A binder for the N-terminal domain-containing AbiEi antitoxin, a bacterial transcriptional regulator, faces a chemically mixed site. Nonpolar side chains lie among charged and polar groups, which give up water at a cost unless the binder offers them partners.

Target: MNFTASSILPENLGLISYEEKNYSVNISAPERAFLECLHLAPEKLDLVECYQVMEALTTLRPKLLQSLLEQCGSIKVTRLFLYMADKAGHDWYKHLDQSKFDIGKGSRTITQGGVYVPEFQIIVPVELVTL

Starting minibinder: MMTLAEYASPDAPPPARAAYRLFRENPIPPDVDPDSPIGRKIERVFLRAAFRAVEETIRKQAQ

Folding the sequences together gives this model.
């Protein structure tokens, strides 16, 4: 039984398990949990807050991220992740093979009235861009 | 949706208490102090994503 549900990610990837005789618990590992947060953004989570969390995620596992992002069903989440990871400049980001990810076509407006970021073809808050 | 305090309560179902403990100990990077300002922000942000799944899991197992 998964304590995290997501329609955009594979059901059994990036989970931490705890088992008892009468029940089991799965929670998202940090890699999966961050992607799930981006899925809720911007409506339920603020993008600047998500980025501030990204800055602290210095120890993410690139092989797990690769598998999650290759199977991610959301272009929004994939582009936001890559933008924020590139901006944060973590060492693990350099190990990702981005040619394997589905980044779709055309621009995606994440925030109305935002700033266009050409490299990732997204429109995001100016507050995020100026950090 | 249950708050973090409700999941940590001694009155919460055992799976909810286990999920809360697992979440405190694992999804936060090990080099981050969970009681620091950034640790608390990570916990709050990640728990918002996770709580919907925890509630559904508890409902299914507690039939």
């Amino acid at each position: 039984m998964n304590f995290t549900a997501s329609s955009i990610l594979p059901e059994n990837l990036g989970l931490i398990s705890y088992e008892e005789k009468n029940y089991s618990v799965n929670i998202s590992a940090p890699e999966r949990a961050f992607l799930e947060c981006l899925h809720l953004a911007p409506e339920k989570l603020d993008l600047v807050e998500c980025y501030q969390v990204m800055e602290a995620l210095t120890t993410l596992r690139p092989k797990l991220l690769q598998s999650l992002l290759e199977q991610c069903g959301s272009i929004k989440v994939t582009r936001l992740f890559l933008y924020m990871a590139d901006k944060a400049g973590h060492d693990w980001y350099k190990h990702l093979d981005q040619s394997k990810f589905d980044i779709g076509k055309g621009s995606r407006t994440i925030t109305q009235g935002g700033v266009y970021v050409p490299e990732f073809q997204i429109i995001v808050p100016v507050e995020l861009v100026t950090l | 949706m249950m708050t973090l305090a409700e999941y940590a309560s001694p009155d919460a179902p055992p799976p909810a208490r286990a999920a809360y403990r697992l979440f405190r100990e694992n999804p936060i990077p090990p080099d981050v102090d969970p009681d620091s300002p950034i640790g608390r922000k990570i916990e709050r942000v990640f728990l918002r994503a996770a709580f919907r799944a925890v509630e559904e899991t508890i409902r299914k197992q507690a039939q």

All structures and binding outcomes here are computed, not measured. Each mutant is compared with the template, the best design so far. Edits always belong to the binder.

## Mutant 1: helix 2

Does binding get worse or better with L22→P? Worse, the prediction says. L22 packs against target Y18 and I27, whereas the mutant cannot be placed with confidence. Proline probably removes that packing and disturbs the helix.

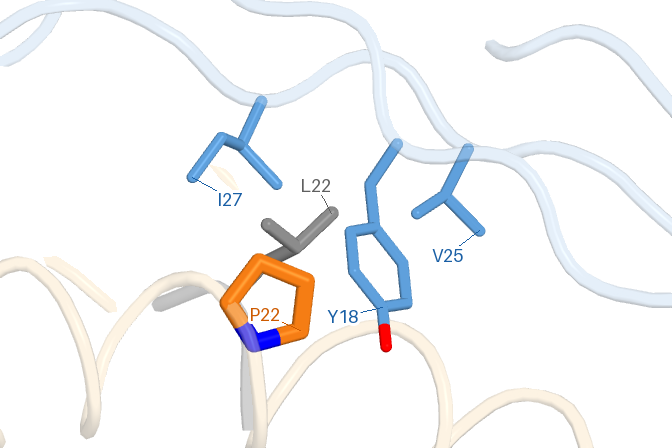
L22→P near target Y18, V25 and I27, with the old side chain gray, the new one orange and target residues blue. Only one of the repeated predictions is pictured each time, with dashes for its possible hydrogen bonds; the text counts only contacts that most of the models share.

## Mutant 2: the loop

Is it true that P27→I impairs recognition? No, predicted recognition improves. The proline touches target I27, while the isoleucine rests on target A29 and P30. A branched nonpolar side chain may cover this patch better. The mutant becomes the template.

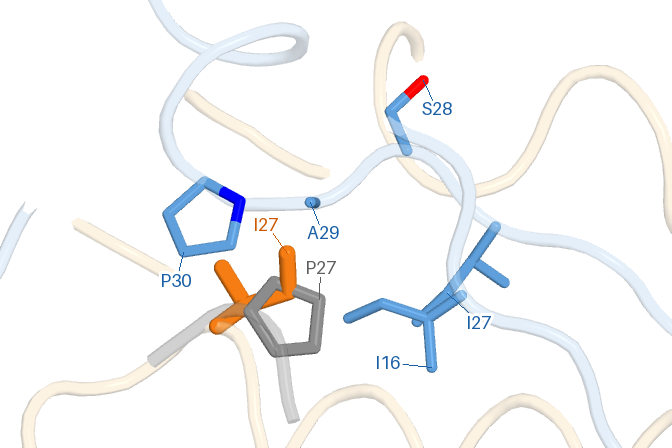
P27→I with target I27, A29 and P30.

## Mutant 3: helix 3

Does Q61→T help or harm binding? Neither, really, as modelled. Q61 hydrogen-bonds to the backbone of target N22 and lies against Y23; the shorter threonine only grazes Y23. These contacts near the binder's end seem dispensable, but the template stays.

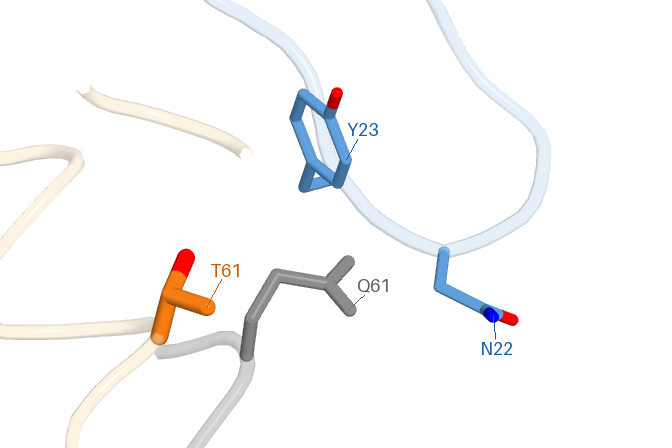
Q61→T with target N22 and Y23.

## Mutant 4: helix 3

Could F46→M weaken the interaction? Unlikely; it is predicted to strengthen it. Methionine keeps the ring's contacts with target P30, A33, F34, C37 and V53 but gives up L57, and binder V45 leaves target C37. A flexible chain may fit this nonpolar pocket more easily than a rigid ring. The edit joins the template.

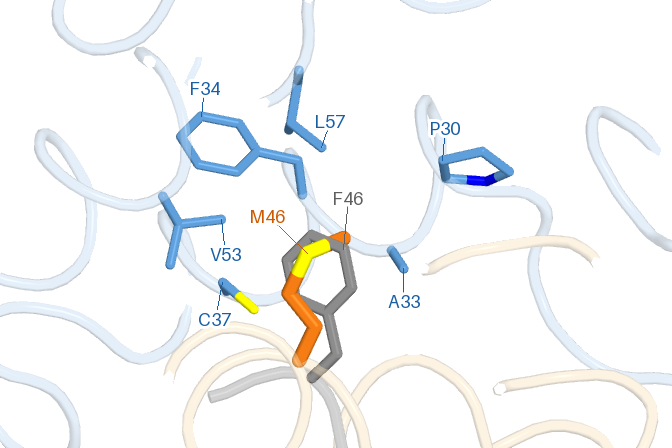
F46→M among target P30, A33, F34, C37, V53 and L57.

## Mutant 5: helix 2

If only improvements are worth making, does P14→E qualify? It doesn't; predicted binding is flat. Glutamate lies against target Y23, as proline does, and adds a hydrogen bond to it. That bond may merely replace one with water.

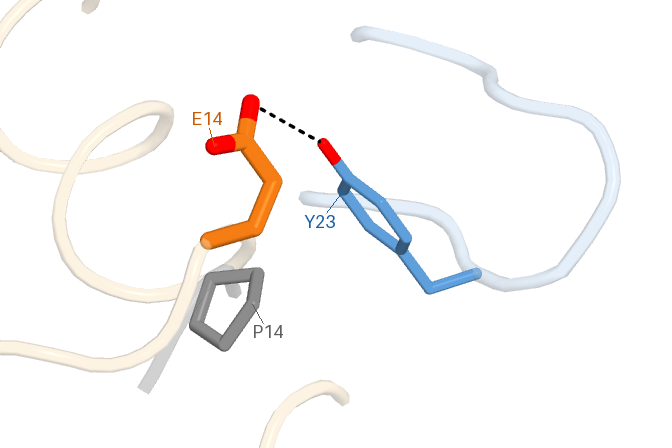
P14→E beside target Y23.

## Mutant 6: helix 3

Is binding better or worse with V45→H? Worse, most likely, by the computation. Valine rests on target V53. Histidine also reaches L45 and hydrogen-bonds to E49, while binder M46 loses target C37. The new bond may not repay placing a polar group against nonpolar neighbors.

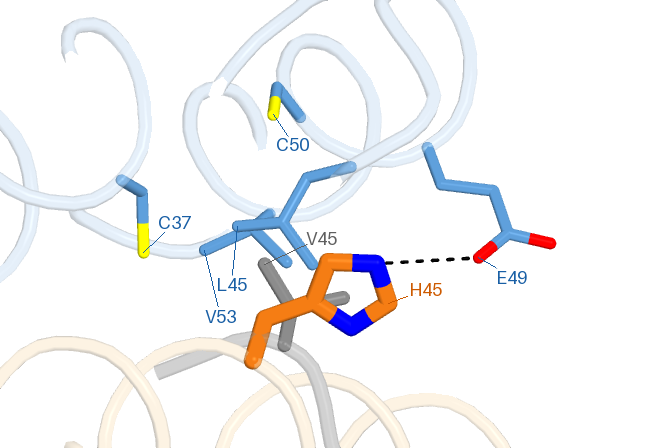
V45→H with target L45, E49 and V53.

## Mutant 7: helix 2

Would L22→F impair recognition? Yes, in the prediction it does. Phenylalanine keeps target Y18 and I27 and adds I16, which binder N26 loses. Even a new salt bridge from binder R21 to target E20 fails to compensate. Leucine's shape may simply fit better, though the contacts leave the cause unclear.

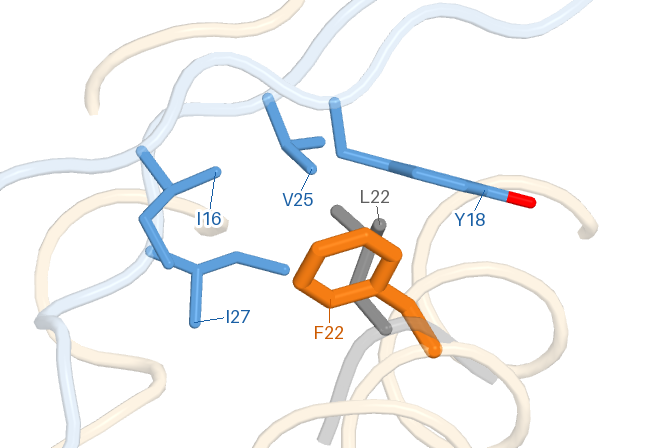
L22→F with target I16, Y18 and I27.

## Mutant 8: helix 2

Is A19→G a help or a harm? Neither is predicted. Both residues only brush target V25 and I27, so the lost methyl group apparently contributes little.

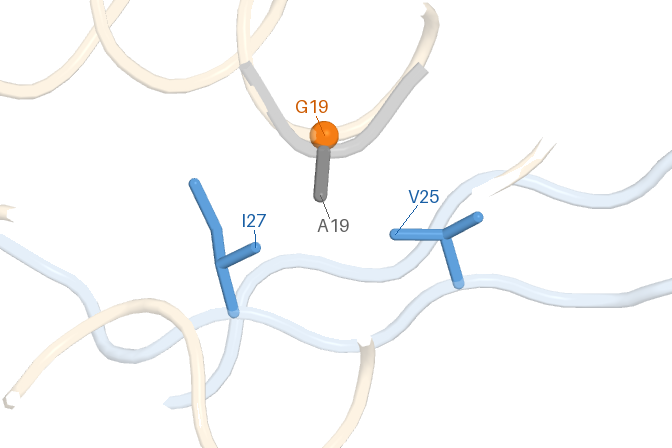
A19→G near target V25 and I27.

## Mutant 9: helix 2

Might P14→G weaken the interaction? Unlikely; modelled binding stays similar. Proline's packing on target Y23 gives way to a hydrogen bond from the glycine backbone. With glutamate also tolerated, this position seems undemanding.

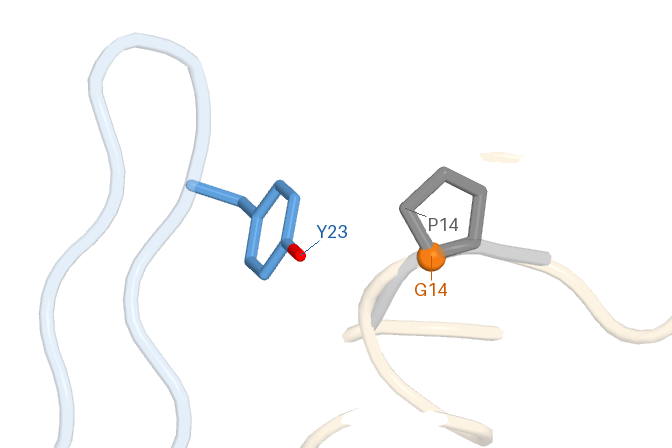
P14→G beside target Y23.

## Mutant 10: helix 3

On a budget for improvements only, does L47→A qualify? It does; predicted binding goes up. Neither residue keeps steady contact with the target. Elsewhere, binder A18 gains target Y23, binder L22 gains I16, and binder R48 bonds to the backbone of K44, though binder M46 loses C37. The benefit is probably indirect, perhaps letting the helices settle differently. The edit is carried forward.

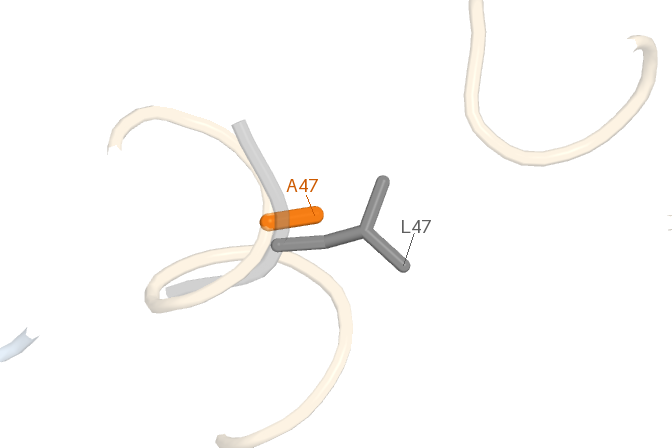
L47→A, with no target residue close enough to draw.

## Mutant 11: the loop

Does P29→T make binding worse or better? Worse, according to the prediction. Proline packs against target L57, while threonine finds no lasting partner. Binder L22 also loses target I16, and binder R48 loses L45. Proline may both supply a contact and hold the loop in shape.

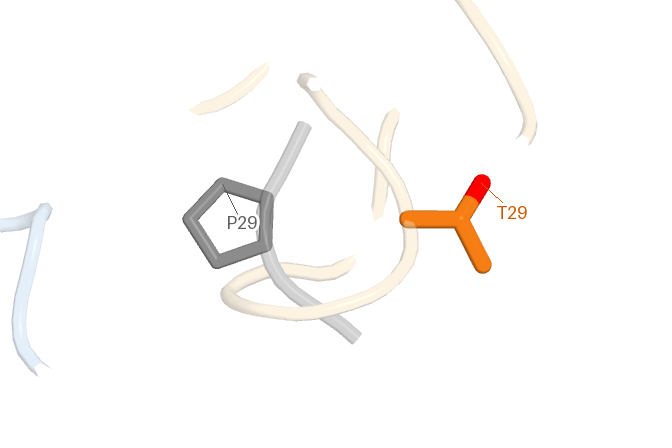
P29→T, with the old binder laid onto the new pose and no target residue close enough to draw.

## Mutant 12: helix 3

Is it true that T57→S impairs recognition? No, computed recognition holds steady. Threonine skims target S24 and V25, and serine skims N26 too. Binder V54 gains a backbone hydrogen bond with target N26, without evident benefit. Either small hydroxyl side chain seems adequate.

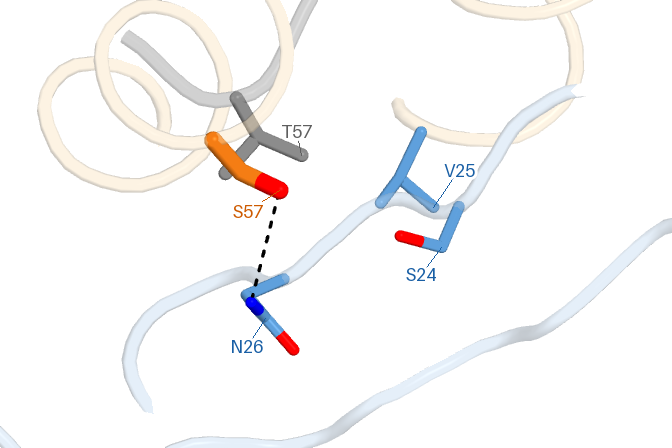
T57→S near target S24, V25 and N26.

## Mutant 13: helix 3

Does A49→W help or harm? It harms predicted binding greatly. Alanine sits against target E36; tryptophan instead reaches F3, C37 and L40, and its backbone bonds to S28. Binder A18, L22 and R48 lose contacts, and binder R52 approaches the like-charged target R32. The bulky ring probably pushes the binder out of position.

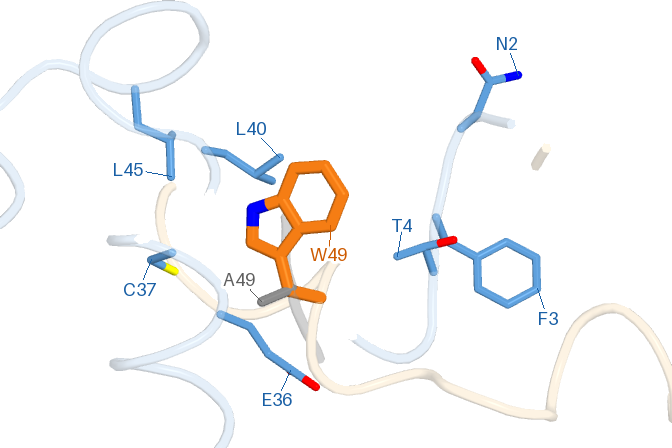
A49→W with target F3, E36, C37 and L40.

## Mutant 14: the loop

Could P29→F weaken the interaction? Yes, a large loss is predicted. Despite being nonpolar, phenylalanine loses proline's contact with target L57 and finds no stable replacement. Binder R52 again nears target R32. Together with the threonine result, this suggests that proline's shape matters more than greasiness alone.

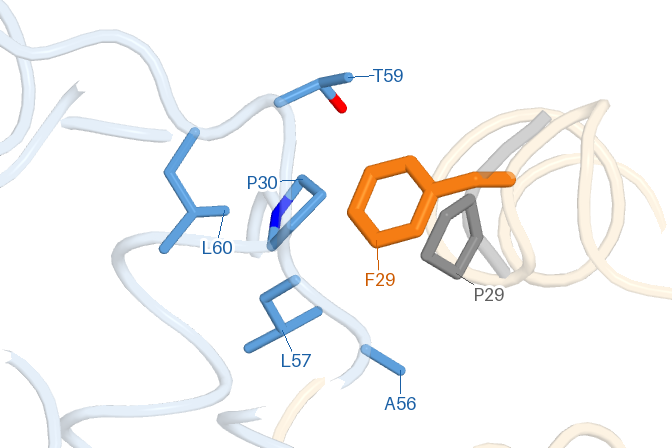
P29→F near target P30, A56 and L57.

## Mutant 15: helix 3

If only gains count, does R52→L qualify? It doesn't; predicted binding goes down. Arginine hardly reaches target S6, whereas leucine packs against F3. These contacts do not explain the loss.

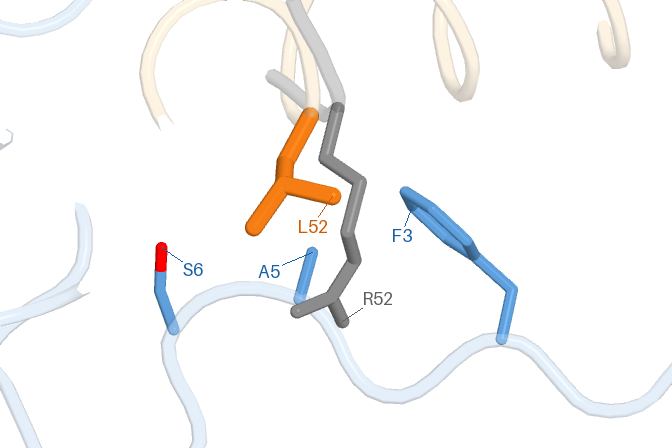
R52→L with target F3, A5 and S6.

## Mutant 16: helix 3

Does binding get worse or better with V54→T? Better, as modelled. Valine only grazes target N26 and I27. Threonine hydrogen-bonds to the backbone of target N26 through both its own backbone and its side chain. Since the backbone bond alone brings no gain in the T57→S mutant, the hydroxyl is the likely contributor. This becomes the template.

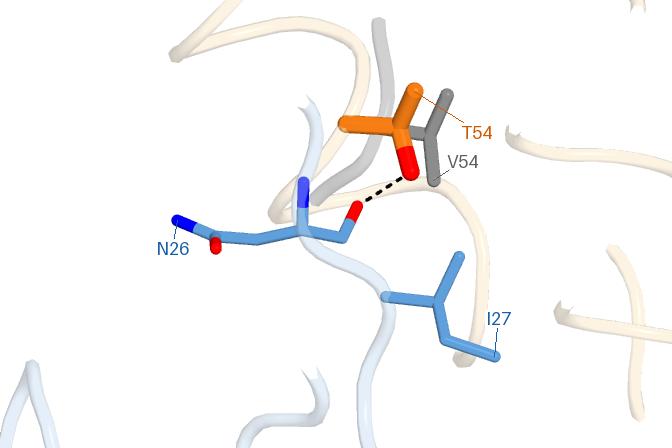
V54→T with target N26 and I27.

## Mutant 17: helix 3

Would A50→R impair recognition? Yes, it is predicted to. Alanine shares a backbone hydrogen bond with target S28, which arginine loses while touching T4. Binder P29 also leaves target L57, and binder Q61 loses its bond to the S24 backbone. The long side chain probably prevents close approach.

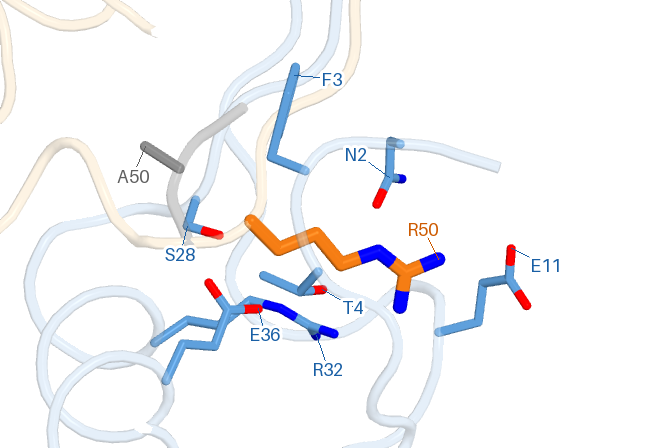
A50→R near target T4, S28, R32 and E36, with the old binder laid onto the new pose.

## Mutant 18: helix 3

Does V45→N help or harm binding? It harms it badly in the prediction. Valine here packs against target L45 and V53. Asparagine keeps V53, loses L45 and hydrogen-bonds to E49, while binder Q61 loses a bond to target S24. As with histidine, bonding to E49 seems a poor trade for a nonpolar side chain.

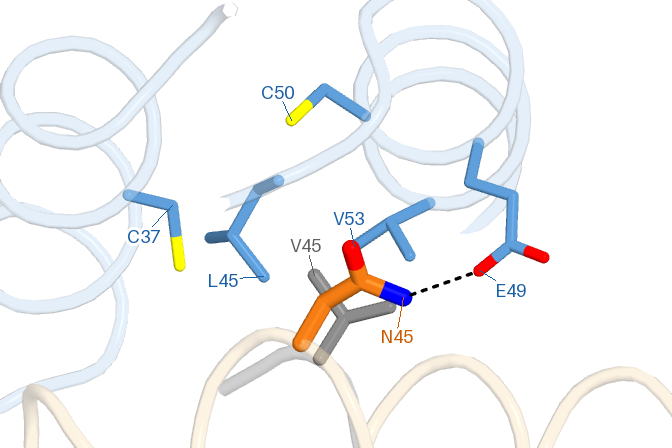
V45→N with target L45, E49 and V53.

## What the target wants

The best design carries P27→I + F46→M + L47→A + V54→T. It is predicted to bind far better than the start, with a confidently modelled interface.

Final minibinder: MMTLAEYASPDAPPPARAAYRLFRENIIPPDVDPDSPIGRKIERVMARAAFRATEETIRKQAQ

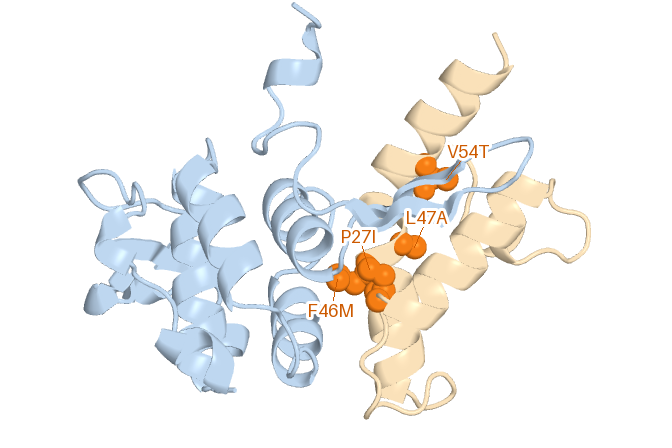
The whole final complex, with the target pale blue, the binder pale orange and changed side chains as orange spheres.

The predictions favor well-fitted nonpolar residues at the core: binder M46 in the pocket of target P30, A33, F34 and V53, binder V45 against L45 and V53, and binder L22 across I16, Y18 and I27. In the loop, they favor isoleucine at 27 against target P30 and proline at 29 against L57.

They also favor alanine at binder positions 47, 49 and 50, threonine at 54 to bond with the target N26 backbone, and arginine over leucine at 52. Binder K41 and R44 pair with target Q52 and E49, though neither is tested. Binder positions 14, 19, 57 and 61 tolerate the edits tried.

The predictions argue against bulk at 49 or 50, polar residues at 45, proline or phenylalanine at 22, and replacing P29. Extra contacts alone do not ensure better predicted binding.